Substitutions in a minibinder directed at Dialister thioredoxin

The target was thioredoxin from Dialister, a member of the family of small proteins that reduce disulfides through a pair of active-site cysteines.

Target sequence: MIQPIKGVEKVNEVISGGNVIIGVSAPWCGYCRRLRPILEKISEEIDVPIYGLNFDEDQAVAEKYEVDTIPTLLFFRDGKPVDSIVGYGNVGYSELMEFVNKNNVK

Starting binder, 85 residues: SEEEELAEAEEEDEDEDYVSPEMFMEFVNRQFAYLESKGITEGEKLRFLLRIIRRIIERNPGKKPTERQMNLIYRLHRRVLRAAQ

Predicted complex (target, then binder):
Amino acid sequence: MIQPIKGVEKVNEVISGGNVIIGVSAPWCGYCRRLRPILEKISEEIDVPIYGLNFDEDQAVAEKYEVDTIPTLLFFRDGKPVDSIVGYGNVGYSELMEFVNKNNVK
Amino acid sequence: SEEEELAEAEEEDEDEDYVSPEMFMEFVNRQFAYLESKGITEGEKLRFLLRIIRRIIERNPGKKPTERQMNLIYRLHRRVLRAAQ
């Protein structure tokens, strides 16, 4: 299950240890809505927590991690950004699992 | 280029996702509130962003904005932020 988060302080808290994914989306984003059930399924299959961030409400976070397009998944390890994938277009279950698997090391 | 971005604002694609006018205006208002909170009220990049938004609103009366146009606005918004730093 994807847990919603809000604010730079909460983001800093959840990324501080281990592998973490933050999905950046917005209510107006139709592709984000279509991608959501795929991400929910993946969240139940992997040991990496996935959090959801509202792009419109957290522009400081989007600015910090240079999120220019949504949906975007940010992969963090021990508080540091290590990879990202833009989920717009031809990105589905297989592409997202490949992204997770290549980054979910240690 | 600015010419390519103006053309992108005018592109029509029958398969595009549309956004309600209410969501569009709320989105635009949030973008400018954020710029204002950073003290950004003038500049060439900001004027171009405004031109793009005006083009989207005015070019197709009665048509809903698209998700692609929302992403273009946000991409330009980020450019305004970067130029101010």
């Amino acid at each position: 299950m994807i847990q919603p988060i809000k604010g730079v302080e909460k983001v800093n808290e959840v990324i501080s240890g281990g592998n973490v994914i933050i999905g950046v989306s917005a209510p107006w984003c139709g592709y984000c809505r279509r991608l959501r059930p795929i991400l929910e399924k993946i969240s139940e299959e992997i040991d990496v927590p996935i959090y959801g961030l509202n792009f419109d409400e957290d522009q400081a976070v989007a600015e910090k991690y240079e999120v220019d397009t949504i949906p975007t998944l940010l992969f963090f390890r021990d508080g540091k950004p290590v990879d990202s994938i833009v989920g717009y277009g031809n990105v589905g279950y297989s592409e997202l699992m490949e992204f997770v698997n290549k980054n979910n090391v240690k | 280029s600015e010419e390519e971005e103006l053309a992108e604002a005018e592109e029509e694609d029958e398969d595009e996702d549309y956004v309600s006018p209410e969501m569009f205006m709320e989105f635009v208002n949030r973008q400018f509130a954020y710029l204002e909170s950073k003290g950004i009220t003038e500049g060439e990049k900001l004027r171009f962003l405004l031109r793009i938004i005006r083009r989207i609103i005015e070019r197709n009366p009665g048509k809903k904005p698209t998700e692609r146009q929302m992403n273009l606005i946000y991409r330009l918004h980020r450019r305004v932020l970067r130029a101010a730093q």

The site included the target's active-site segment, Trp28, Cys29, Gly30 and Tyr31, followed by Arg33 and Arg34. It extended over a helical stretch bearing Phe55, Asp56, Gln59, Ala60 and Glu63, and into the loop from Glu66 to Ile70. The binder faced it mainly with helices 2 and 4 and the loop preceding helix 2. All structures and binding outcomes were computational estimates, and none was measured. Each variant was built on the best design so far, called the reference.

1. Y34T and R78S were made together. Binder Tyr34, in helix 2, had rested on target Gln59 and hydrogen-bonded to Glu63, while binder Arg78, in helix 4, had bonded to the target's Glu63 backbone and paired with Asp68. Placed in the starting design, the pair shifted predicted binding unfavorably and was dropped. No reliable complex was obtained. The short hydroxyl side chains probably could not reach the acidic patch, although neither substitution could be blamed individually.

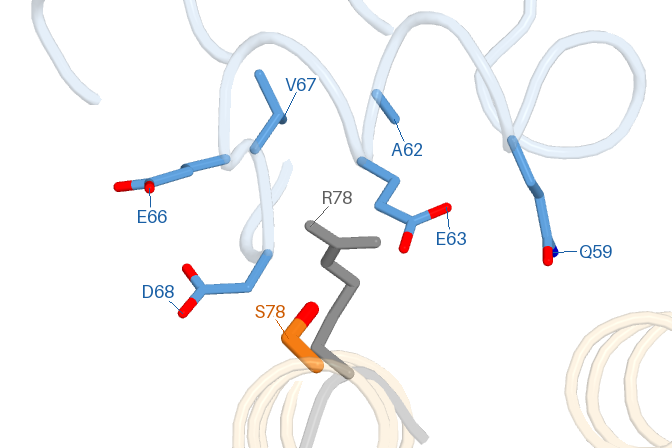
R78S is shown with the old side chain in gray, the new one in orange and target residues, including Glu63 and Asp68, in blue. Here and below, any dashes link polar atoms that lie close in one sampled model; the discussion ignores those that don't recur across predictions.

2. Q31N shortened a helix 2 glutamine that had only grazed target Asp56 and Gln59. Judged against the reference, the variant's predicted hold was looser, and Gln31 stayed. The binder could not be placed with confidence, a result that such marginal contacts did not explain.

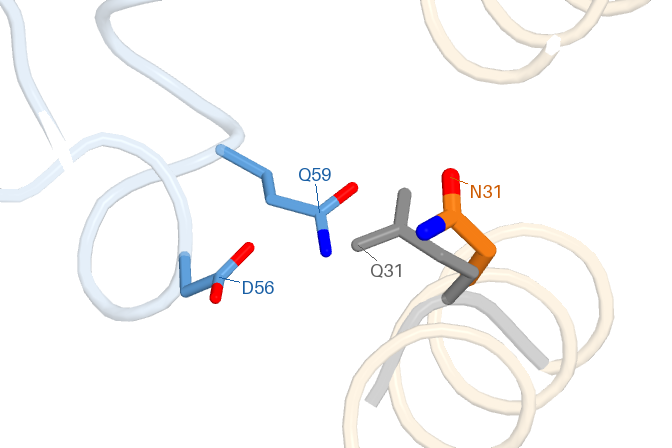
Q31N is shown beside target Asp56 and Gln59.

3. E67D shortened a helix 4 glutamate that had lain against target Trp28 and Cys29 and hydrogen-bonded to the Gly30 backbone. It appeared to improve predicted binding, and the variant became the reference. Asp67 kept those contacts and added packing and a backbone hydrogen bond with target Tyr31. Binder Asp17 now touched target Gly30, and binder Asn71 met target Thr69 and bonded to the Ile70 backbone. The shorter carboxylate probably fitted better at the start of the target helix, where backbone NH groups are typically free.

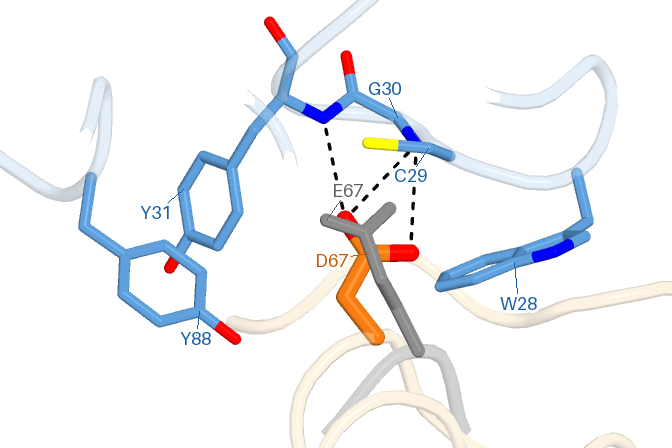
E67D is shown with target Trp28, Cys29, Gly30 and Tyr31.

4. F27R replaced a helix 2 phenylalanine that had packed against target Trp28. The computed verdict was detrimental, and Phe27 was retained. No dependable binding arrangement emerged. A flexible, charged side chain was probably a poor replacement for a hydrophobic ring beside the indole.

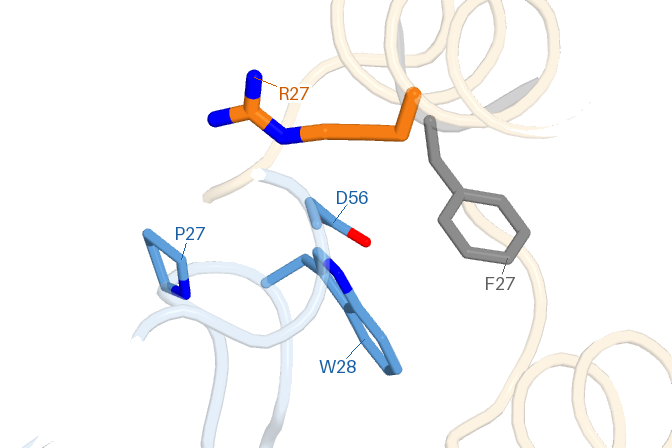
F27R is shown with target Pro27, Trp28 and Asp56.

5. D67I replaced the helix 4 aspartate that had touched target Trp28, Cys29 and Tyr31 and bonded to the Gly30 and Tyr31 backbone. In the reference, it shifted modelled binding unfavorably and was not kept. The complex was too uncertain for contacts to be read. An isoleucine side chain cannot accept hydrogen bonds, which likely cost the binder this anchor.

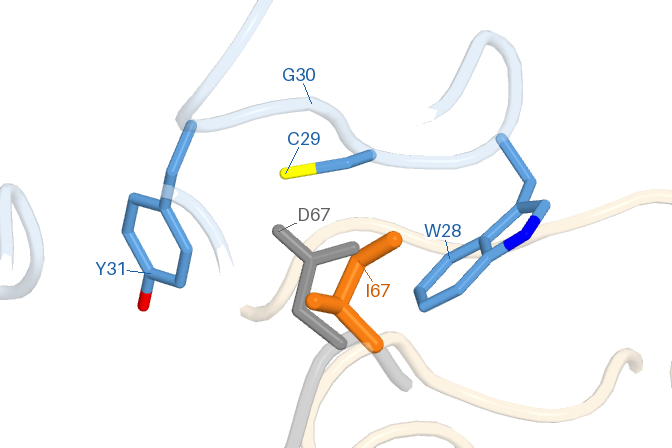
D67I is shown against target Trp28 through Tyr31.

6. R75T changed a helix 4 arginine that had made only glancing contact with target Asp68. The variant's predicted hold was neither firmer nor looser than that of the reference, so Arg75 remained. Thr75 hydrogen-bonded to the backbone of target Asp68. That bond may have been worth little more than the bonds to water it replaced.

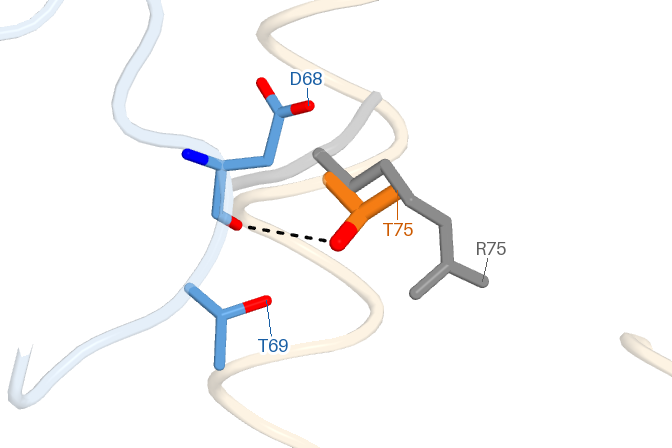
R75T is shown near target Asp68 and Thr69.

7. Y74L replaced a helix 4 tyrosine that had leaned on target Phe55. The substitution appeared to improve computed binding and was carried forward. Leu74 contacted target Trp28 and Ile70 as well as Phe55. Binder Tyr34 gained contact with target Ala60, and binder Leu81 with target Glu63, while binder Arg78 and Arg82 lost their salt bridges to target Asp68. The compact leucine probably settled into this hydrophobic patch well enough to outweigh the lost charge pairs.

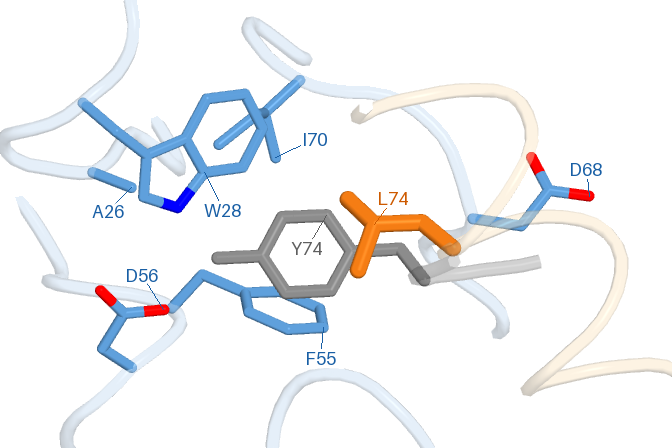
Y74L is shown among target Trp28, Phe55, Asp68 and Ile70.

8. P65F changed a proline in the loop before helix 4 that had no lasting contact with the target. The variant was assessed, the predicted verdict was beneficial, and it became the reference. Phe65 made no persistent contact either, but the backbone of binder Asp15 now hydrogen-bonded to target Arg34, and binder Arg75 lay against target Asp68. The effect was presumably indirect, perhaps through a change in loop shape.

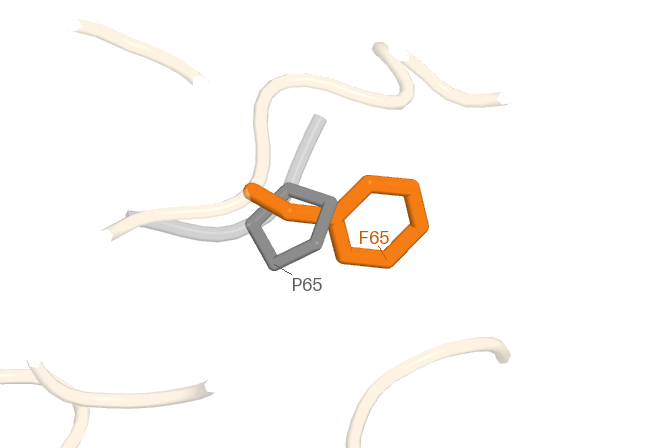
P65F is shown with no target residue near enough to be drawn.

9. R30A truncated a helix 2 arginine that had packed and formed a salt bridge with target Asp56, while its backbone bonded to target Gln59. Introduced into the reference, it moved predicted binding in an unfavorable direction and was discarded. Ala30 kept only the backbone bond, and the contacts just gained by binder Asp15 and Arg75 disappeared. Leaving target Asp56 without its positive partner was the likely cause.

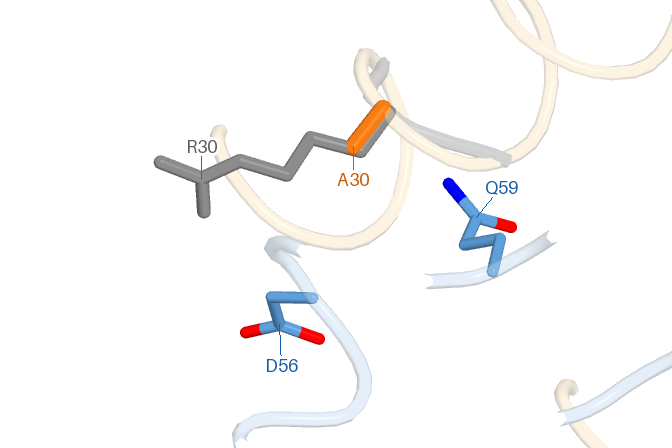
R30A is shown with target Asp56 and Gln59.

10. M23E and Q69N were made together. Binder Met23, in helix 2, had touched target Pro27 and Trp28, whereas binder Gln69, in helix 4, had no consistent target contact. Against the reference, the variant's modelled hold was firmer, and both substitutions were carried forward. Glu23 touched only target Trp28, and Asn69 stayed out of the interface. These contacts did not explain the gain, and this variant alone could not assign it to either change.

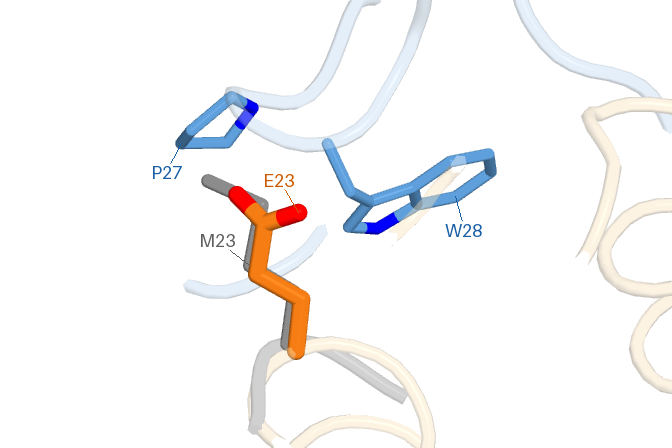
M23E is shown beside target Pro27 and Trp28.

11. L81R replaced a helix 4 leucine that had rested against target Glu63. It appeared to impair predicted binding, and Leu81 stayed. Arg81 kept the contact and added a salt bridge to Glu63, binder Gln31 bonded to target Gln59, and binder Arg78 paired again with target Asp68. However, binder Lys38 lost its own bridge to Glu63, the binder's Arg30 backbone released target Gln59, and binder Leu74 left target Ile70. The arginine seemed to compete for an acid that already had a partner.

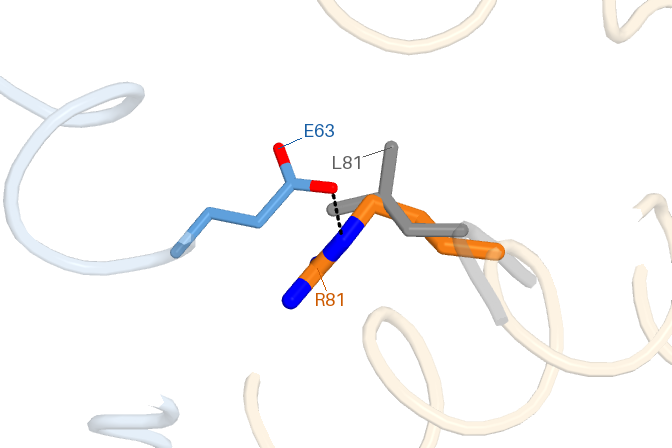
L81R is shown with target Glu63.

12. V19A trimmed a valine in the loop before helix 2 that had packed against target Trp28. The computed verdict on this variant was detrimental, and it was set aside. Ala19 scarcely reached the tryptophan, and binder Glu23 lost contact with it too. A methyl group was probably too small to cover the ring.

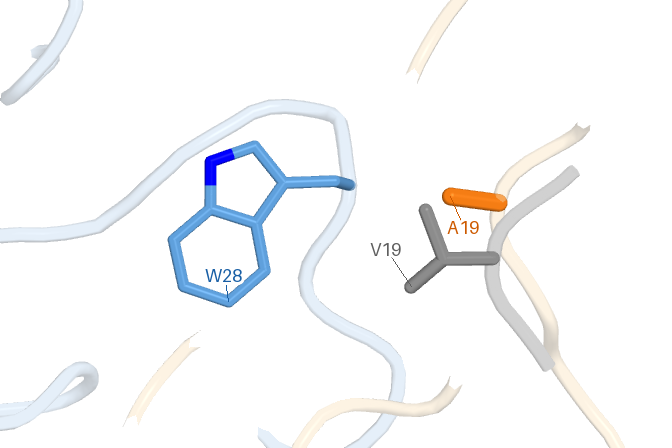
V19A is shown next to target Trp28.

13. K38L replaced the helix 2 lysine that had formed a salt bridge with target Glu63. Placed in the reference, it caused a large unfavorable shift in predicted binding and was rejected. Leu38 found no stable partner on the target. Along the same helix, binder Glu23, Arg30 and Tyr34 lost contacts with target Trp28, Gln59 and Ala60, respectively. The charge pair may therefore have helped to seat all of helix 2.

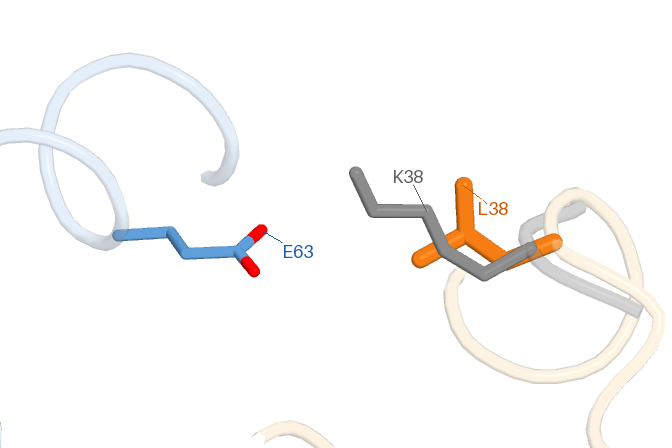
K38L is shown with target Glu63.

14. N71Y enlarged a helix 4 asparagine that had touched target Thr69 and hydrogen-bonded to the Ile70 backbone. The variant's expected hold was far looser than that of the reference, and Asn71 was kept. Tyr71 still bonded to that backbone and packed against target Trp28, Tyr31 and Ile70. Binder Glu23 and Asp67 made new contacts with target Trp28, as did binder Phe27 with target Asp56. Yet Asp67 lost target Cys29 and Tyr31, including the hydrogen bond to the latter. The bulky ring probably dislodged the aspartate.

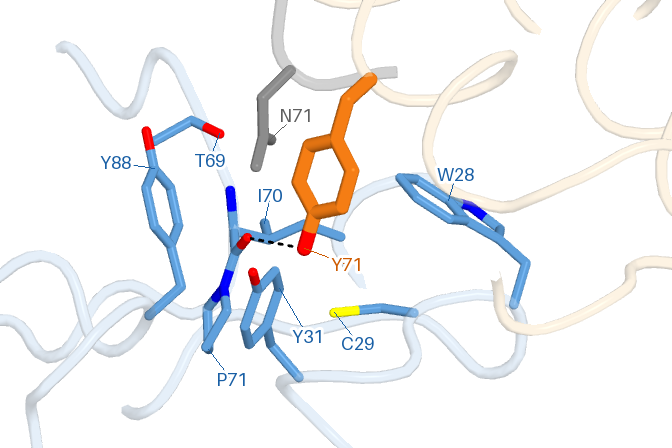
N71Y is shown among target Trp28, Tyr31, Thr69 and Ile70.

15. E23M restored methionine in helix 2, where the glutamate had lain against target Trp28. It appeared to have no real effect on modelled binding, and Glu23 remained. Met23 touched the same tryptophan, suggesting that either side chain could supply this contact. The gain in variant 10 may thus have owed more to Q69N, although that substitution was never made alone.

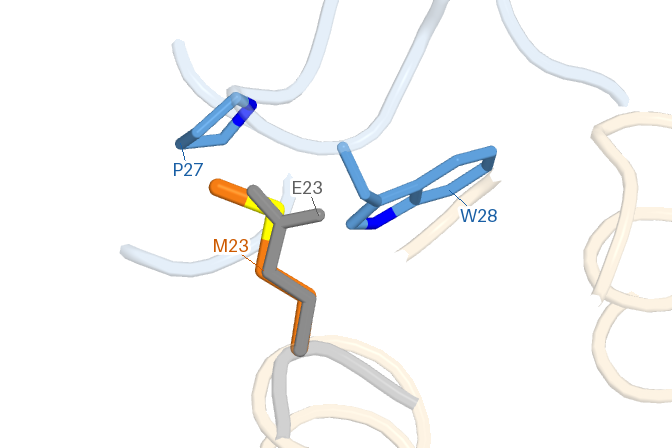
E23M is shown beside target Pro27 and Trp28.

16. D17I and D67Y were made together. Binder Asp17, in a loop, had touched target Gly30 and formed salt bridges with Arg33 and Arg34. Binder Asp67 had sat against target Cys29, Gly30 and Tyr31, bonding to the Gly30 and Tyr31 backbone. The predicted verdict was strongly detrimental, and both aspartates stayed. Ile17 touched target Gly30 and Arg34 without charge pairing. Tyr67 spread over target Trp28, Cys29, Tyr31, Ile70, Pro71 and Tyr88, bonding instead to the Ile70 backbone, and binder Glu23 left target Trp28. Broader packing apparently could not replace the carboxylates, though the share of each substitution was unresolved.

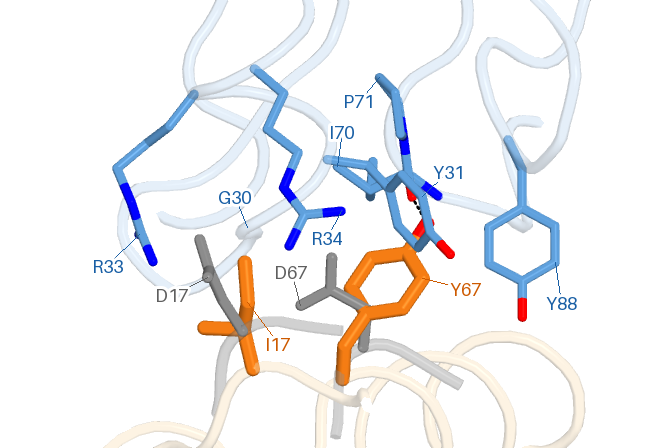
D67Y and D17I are shown with target Gly30, Tyr31, Arg33, Arg34, Ile70 and Tyr88.

17. V19W enlarged the loop valine that had rested on target Trp28. In the reference, it shifted computed binding very unfavorably and was not adopted. Trp19 contacted target Trp28 and Cys29 and hydrogen-bonded to the Trp28 backbone, while binder Glu23 lost its contact with that residue. Taken with V19A, this suggested a space suited to a medium-sized side chain, with tryptophan crowding its neighbors.

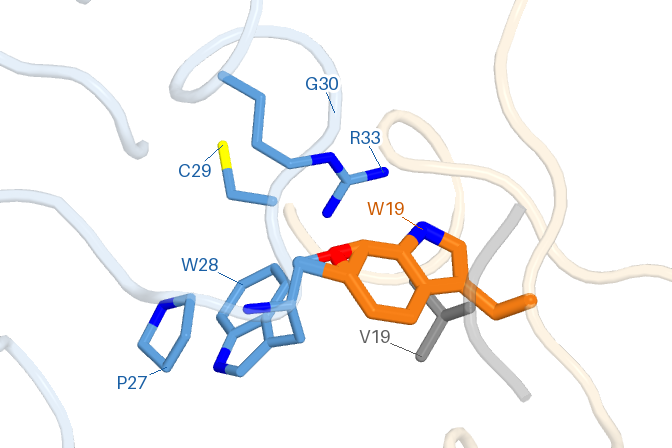
V19W is shown with target Trp28, Cys29, Gly30 and Arg33.

18. D67F replaced the helix 4 aspartate that had packed along target Cys29 to Tyr31 and bonded to the Gly30 and Tyr31 backbone. Judged against the reference, the variant's predicted hold was far looser, and Asp67 was retained. Phe67 touched target Trp28, Cys29, Tyr31, Ile70, Pro71 and Tyr88 but made no hydrogen bond, and binder Gln85 lost its bond to target Glu63. As with isoleucine, nonpolar contact seemed a poor exchange for a short carboxylate bound to the backbone.

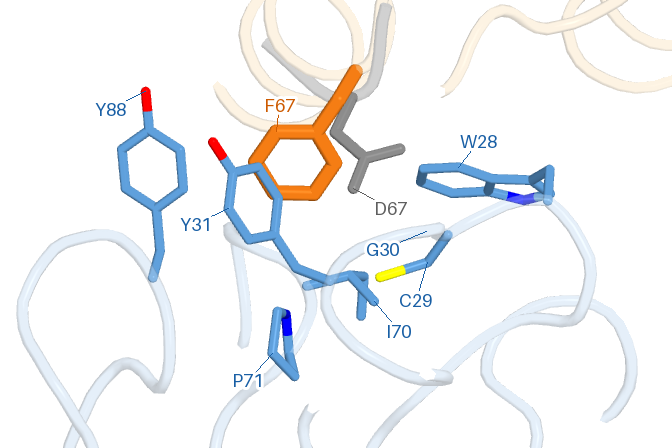
D67F is shown with target Trp28 through Tyr31, Ile70, Pro71 and Tyr88.

The best design overall was variant 10, which carried M23E, P65F, E67D, Q69N and Y74L. It was predicted to bind far better than the starting design, and its interface was modelled with confidence.

Final sequence: SEEEELAEAEEEDEDEDYVSPEEFMEFVNRQFAYLESKGITEGEKLRFLLRIIRRIIERNPGKKFTDRNMNLILRLHRRVLRAAQ

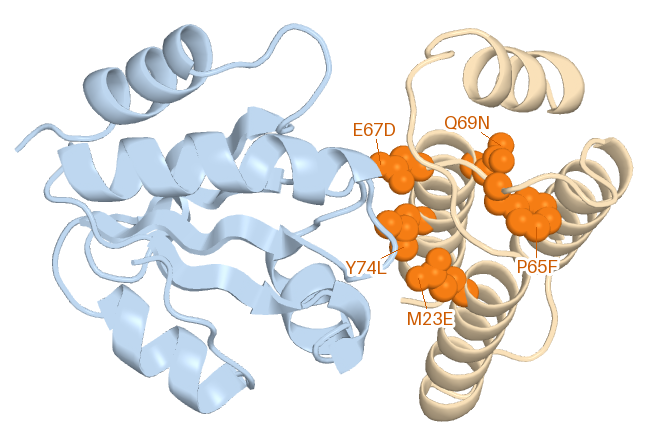
The whole final complex is shown with the target in pale blue, the binder in pale orange and the side chains that differ from the start as orange spheres.

At the target's active-site segment, the predictions favored short polar side chains. Aspartate at binder position 67, bonded to the backbone of target Gly30 and Tyr31, did better than glutamate, isoleucine or phenylalanine, and a small Asn71 reached the target's Ile70 backbone without disturbing it. Binder Asp17 complemented target Arg33 and Arg34, although it was never changed alone. Around target Trp28, they favored hydrophobic binder residues of fitting size: Val19, Phe27 and Leu74, the last also reaching target Phe55 and Ile70.

Along the target's acidic stretch, the predictions favored positive partners, with binder Arg30 on target Asp56 and binder Lys38 on target Glu63, and a neutral Leu81 nearby. Binder Tyr34 and Arg78 were supported only as a pair. Positions 23 and 75 tolerated the alternatives tried, while Gln31 and Phe65 were preferred for reasons their own contacts did not reveal. The changes to avoid were aromatic bulk at binder positions 19, 67 and 71, too small a residue at 19, arginine at 27 or 81, and removal of the positive side chains at 30 and 38. Several of these added contacts and still weakened predicted binding, probably because they displaced more valuable ones.